Q: What are the target and the starting design?

A: The target is a VOC domain-containing protein: MANPFVHIELQTKDLGKAKEFYSKLFDWQLEDLPMPGGGAPYTMINVGEGTGGGMFTNPEPNVPPQWLAYVGVDDIEASTRKARELGGTVVKDVMEVGEHGWMSVIVDPGGAVFAMWKSKEG

The starting design is an 81-residue minibinder: GKKSKKRESFGFYFILATYLLYFERKAAEYSDGDEEAEELMEKLDNMDEEQKEEVFIVFVDYFENGKSFEELFDDLREALR

All structures and binding outcomes here are computed, not measured.

Q: How does the design sit?

A: Its first helix lies across the target's strands, with binder Phe10 and Phe14 against a largely hydrophobic surface that includes target Tyr42. Its third helix meets the target's loops around Pro36 and Pro59.

Q: The first step is glutamate 8 to leucine and glycine 11 to phenylalanine. Does it bind more tightly?

A: No, less tightly, by prediction. Binder Gly11 only grazes the target, whereas Phe11 reaches target His7 and Met44 and seems to displace binder Phe10 from them. Binder positions 8 and 10 also lose backbone hydrogen bonds to target His100.

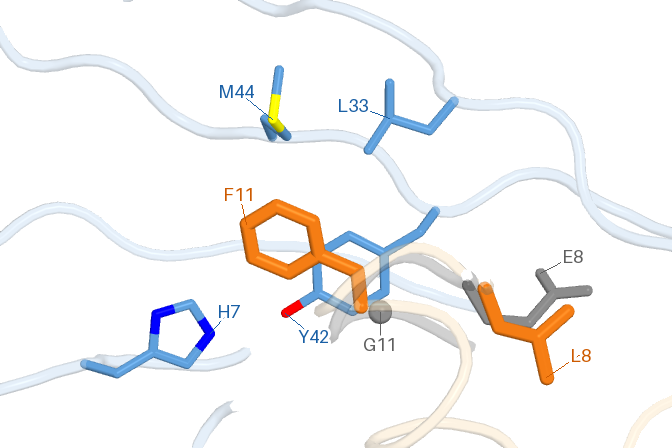
Glycine 11 to phenylalanine and glutamate 8 to leucine, with old side chains gray, new ones orange, and target His7, Leu33, Tyr42 and Met44 blue. These views use one predicted model apiece and draw its polar contacts as dashes; a bond that most other predictions lack is treated as absent in the text.

Q: Do leucine 20 to glutamate and arginine 25 to methionine weaken binding?

A: Yes, in the prediction. Binder Glu20 gains a salt bridge to target Lys92, but Met25 loses the arginine's faint contacts and Phe14 leaves target Val97. An exposed salt bridge may not repay lost packing.

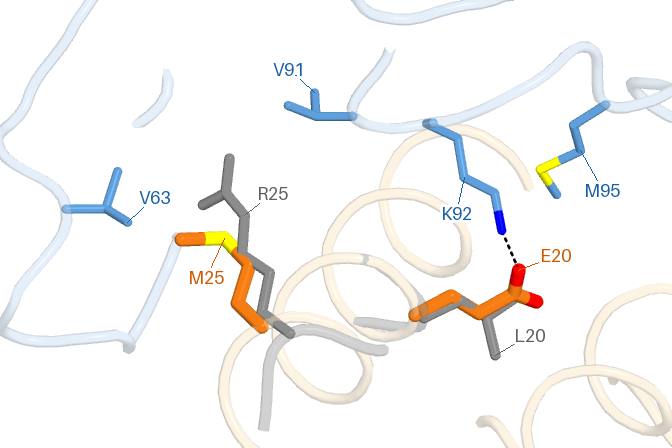
Leucine 20 to glutamate and arginine 25 to methionine, with target Val63, Val91, Lys92 and Met95.

Q: Would arginine 7 to histidine and threonine 18 to isoleucine help or hurt?

A: They are predicted to hurt. Binder Ile18 keeps target Phe56 and adds Asn58, but the shorter, mostly neutral His7 gives up the salt bridge to target Glu99. Binder Phe10 also loses its backbone hydrogen bond.

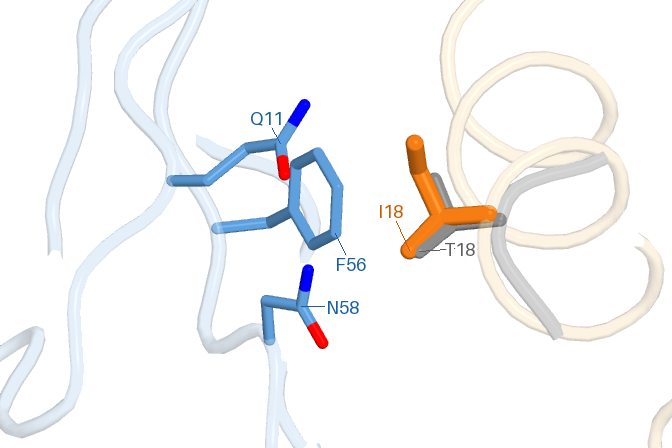
Threonine 18 to isoleucine, with target Gln11, Phe56 and Asn58.

Q: Do phenylalanine 14 to methionine and glutamate 53 to valine tighten binding?

A: Yes, as modelled, and this becomes the working design. Binder Met14 keeps target Tyr42, Tyr70, Val97 and Met103 while releasing His7, Glu9 and Trp117, the last of which binder Phe10 picks up. Flexible methionine may fit beside Phe10 more easily, and valine may suit the nonpolar ring of target Pro36 better than glutamate. Either could explain the gain.

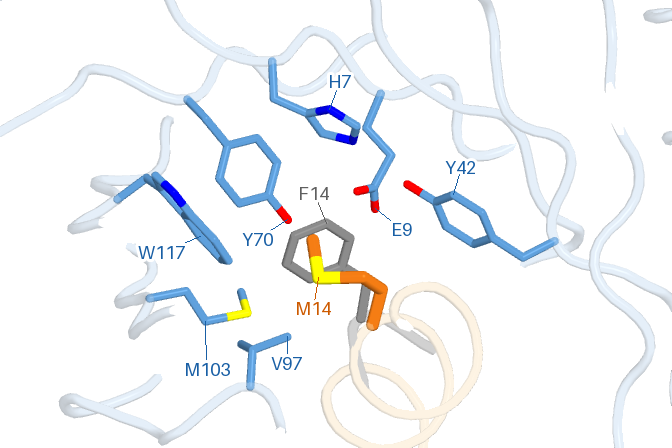
Phenylalanine 14 to methionine, with target Tyr42, Tyr70, Val97, Met103 and Trp117.

Q: With alanine 17 to lysine, isoleucine 57 to methionine and glutamate 64 to lysine, does it bind less well?

A: Yes, far less well, in a different predicted pose. Binder position 17 moves from target Met95 to Gly98, position 57 leaves target Pro36 and Gly37, and Lys64 meets target Pro34. A long, charged lysine may not fit the alanine's space.

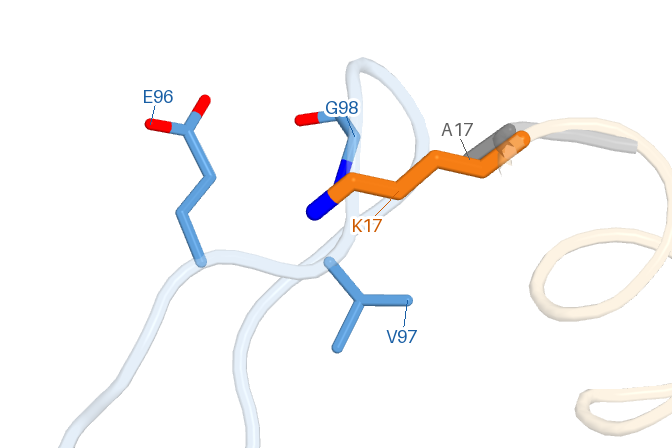
Alanine 17 to lysine, with the old binder laid onto the new pose and target Glu96, Val97 and Gly98.

Q: What about phenylalanine 12 to tyrosine, methionine 14 to aspartate and glutamate 64 to aspartate?

A: They hurt predicted binding, and the pose shifts. Binder Tyr12 keeps the old contacts and Asp64 has no steady ones. Binder Asp14 hydrogen-bonds to target Tyr70 but abandons most of methionine's packing and sits near target Glu9, where like charges probably repel.

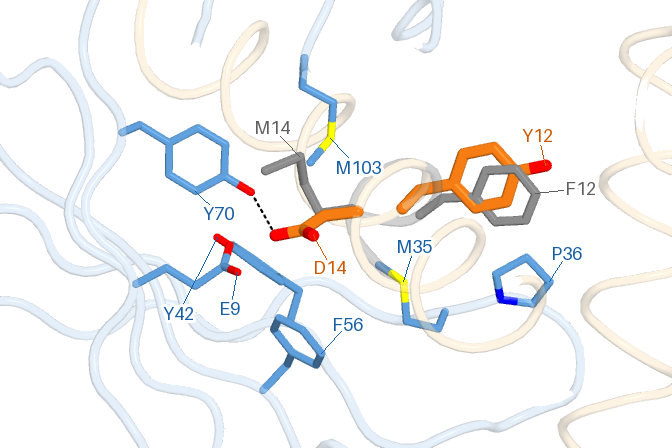
Methionine 14 to aspartate and phenylalanine 12 to tyrosine, with target Glu9, Met35, Pro36 and Tyr70.

Q: Is binding tighter with phenylalanine 10 to aspartate, arginine 25 to valine and isoleucine 57 to glutamate?

A: No, it is computed to be far weaker. Binder Phe10 fills a pocket of target His7, Tyr42, Met44, Val97, His100 and Trp117, while small, charged Asp10 holds only His100. Binder Val25 also loses a salt bridge to target Glu60, though Glu57 keeps isoleucine's contacts.

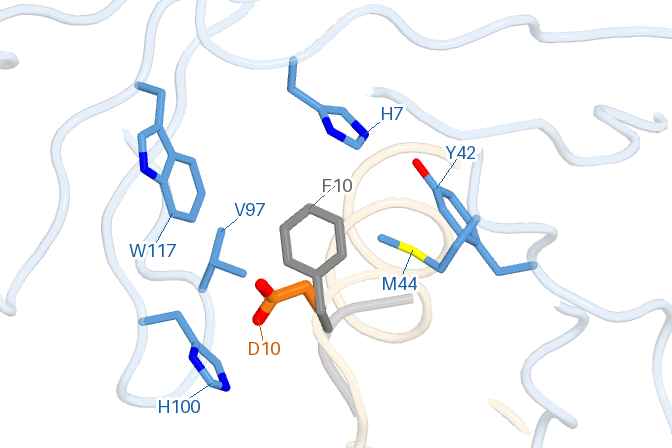
Phenylalanine 10 to aspartate, with target His7, Tyr42, Met44, Val97, His100 and Trp117.

Q: Is it weaker with phenylalanine 10 to tyrosine and phenylalanine 12 to asparagine?

A: Yes, much weaker, the prediction says. Binder Tyr10 hydrogen-bonds to target His7 but loses Val97 and Trp117, perhaps because its hydroxyl repositions the ring. Polar Asn12 and binder Ile15 both lose target Met35.

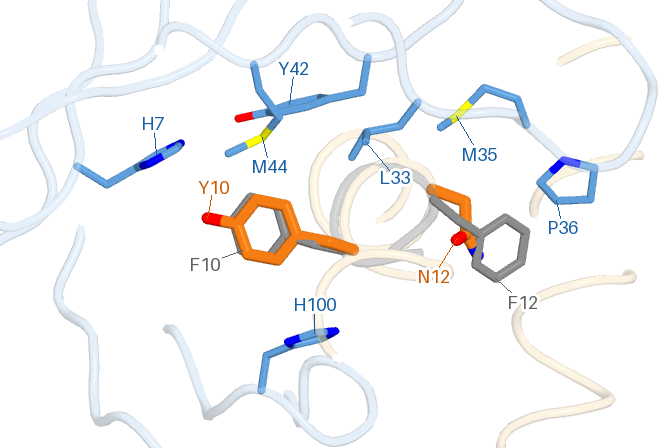
Phenylalanine 10 to tyrosine and phenylalanine 12 to asparagine, with target His7, Met35, Pro36 and Tyr42.

Q: Would glycine 11 to leucine, arginine 25 to phenylalanine and isoleucine 57 to tryptophan help?

A: They are expected to hurt badly. The binder has no reliable placement, so new contacts cannot be read. Its Gly11 lies close to target Leu33, Met35 and Tyr42, where added bulk may not fit.

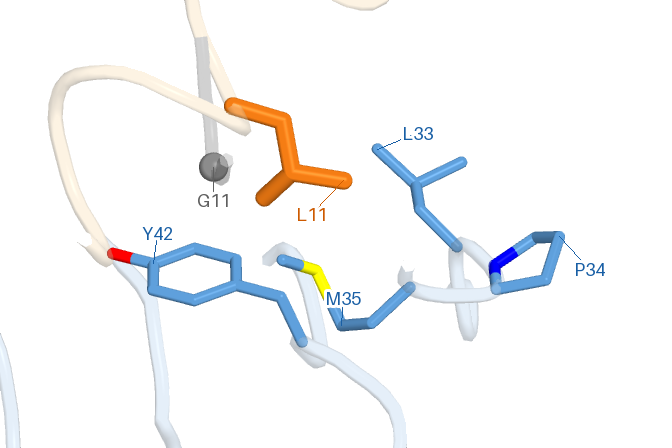
Glycine 11 to leucine, with target Leu33, Pro34, Met35 and Tyr42.

Q: Do glycine 11 to methionine and isoleucine 57 to glutamine strengthen binding?

A: No, predicted binding is far worse, again without a trustworthy pose. Crowding at binder position 11 would fit all its replacements, although polar Gln57 could also contribute.

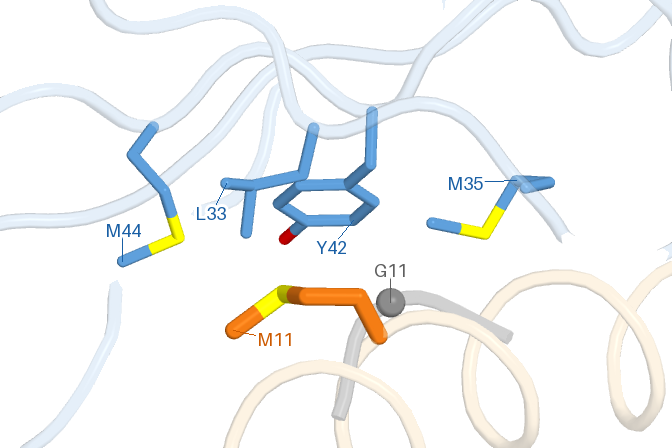
Glycine 11 to methionine, with target Leu33, Met35, Tyr42 and Met44.

Q: Does it bind less well with serine 9 to tyrosine and tyrosine 13 to histidine?

A: Yes, as computed. Binder His13 keeps target Val97 and Gly98, but Tyr9 loses serine's contact with target Leu33. The larger residue may rearrange the binder's loop, since its Arg7 switches from target Glu99 to Glu31.

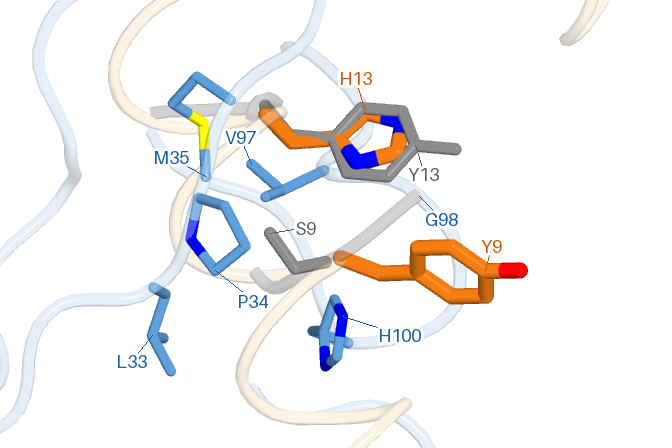
Tyrosine 13 to histidine and serine 9 to tyrosine, with target Leu33, Val97, Gly98 and His100.

Q: Do glutamate 8 to leucine and tyrosine 22 to serine help or hurt?

A: Neither, really, in the prediction, so the working design stays. Binder position 8 only brushes the target either way. Binder Ser22 largely loses target Glu60, but Lys26 forms a salt bridge there, perhaps compensating.

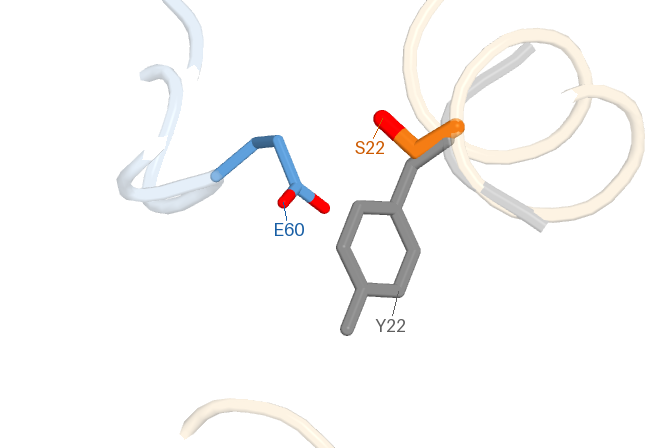
Tyrosine 22 to serine, with target Glu60.

Q: Is binding tighter with methionine 14 to leucine, alanine 28 to proline and lysine 52 to methionine?

A: No, it is modelled as about equally tight, and the edits are not kept. Binder Leu14 loses target Met103 but holds Tyr42, Tyr70 and Val97, so a similar hydrophobic side chain seems to serve. The other two positions make no steady target contact.

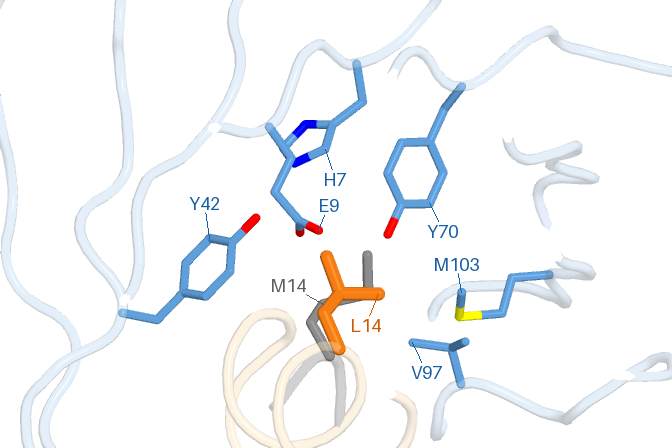
Methionine 14 to leucine, with target Tyr42, Tyr70, Val97 and Met103.

Q: Does binding suffer with phenylalanine 10 to glutamine, tyrosine 13 to threonine and glutamate 64 to aspartate?

A: Yes, predicted binding falls sharply. Binder Gln10 retains only target His100, Thr13 loses target Gly98, and Asp64 stays clear. Emptying the hydrophobic pocket is the likeliest cause.

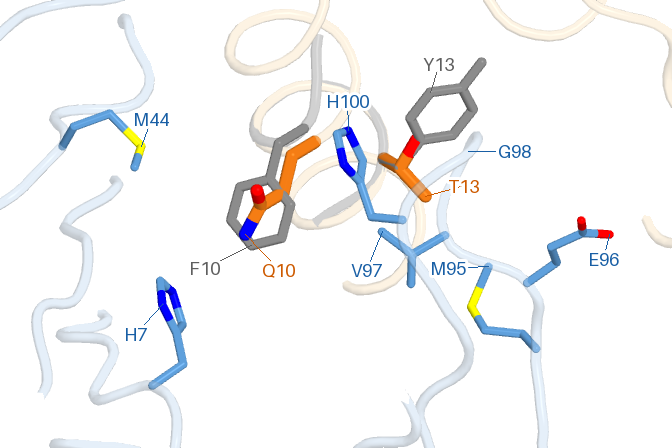
Phenylalanine 10 to glutamine and tyrosine 13 to threonine, with target His7, Met44, Val97, Gly98 and His100.

Q: What do phenylalanine 10 to isoleucine, isoleucine 15 to methionine and phenylalanine 56 to glutamine do?

A: They hurt, by prediction. Binder Ile10 keeps target Met44, His100 and Trp117 but misses the rest of the pocket, suggesting that shape matters alongside hydrophobicity. Binder Met15 preserves isoleucine's contacts, while Gln56 only skims target Met35 and Pro36.

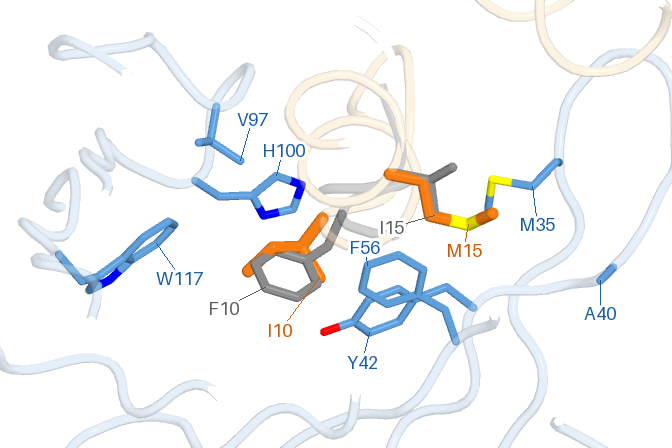
Phenylalanine 10 to isoleucine and isoleucine 15 to methionine, with target Met35, Tyr42, Phe56, His100 and Trp117.

Q: Do glutamate 8 to asparagine, isoleucine 57 to leucine and phenylalanine 63 to tyrosine tighten binding?

A: Yes, as predicted, and all three carry forward. Binder Tyr63 keeps target Pro59 and adds a hydrogen bond to Glu60, a plausible use for its hydroxyl. Binder Leu57 holds target Pro36 but loses Gly37, Asn8 stays marginal, and Leu21 gains target Lys92 and Val105. No single edit can take the credit.

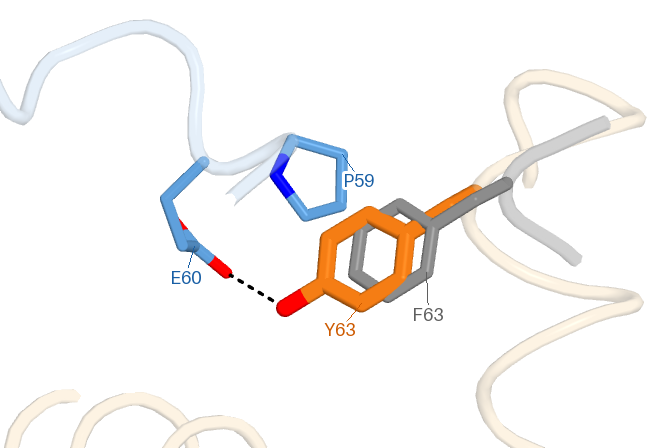
Phenylalanine 63 to tyrosine, with target Pro59 and Glu60.

Q: Which design is best overall?

A: That last one, with Asn8, Met14, Val53, Leu57 and Tyr63. It has a confident modelled interface and is predicted to bind better than the start: GKKSKKRNSFGFYMILATYLLYFERKAAEYSDGDEEAEELMEKLDNMDEEQKVEVFLVFVDYYENGKSFEELFDDLREALR

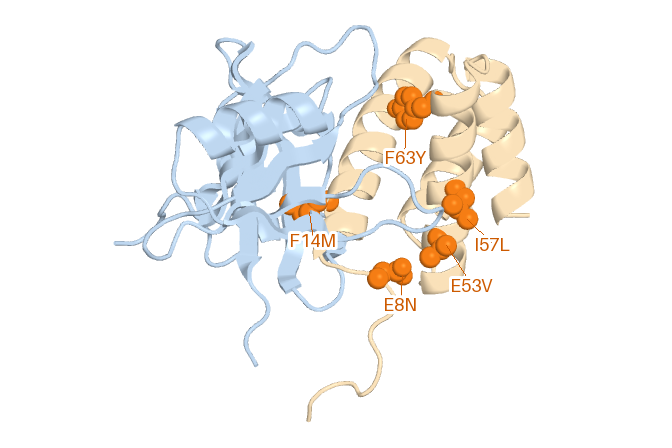
The final complex, with the target pale blue, the binder pale orange, and side chains that differ from the start as orange spheres.

Q: What does this target want from a binder?

A: Edits came in groups, so each preference is an inference. The predictions favor phenylalanine at binder position 10, glycine at 11, a medium-sized hydrophobic residue at 14 and a small one at 17. They favor aromatics at binder positions 12 and 56 and aliphatic side chains at 53 and 57, covering target Met35 and Pro36. At the edge, they favor a hydrogen-bonding tyrosine at binder position 63 for target Glu60. They disfavor polar residues at 10, bulk at 11, negative charge at 14, and trading hydrophobic packing for an exposed salt bridge.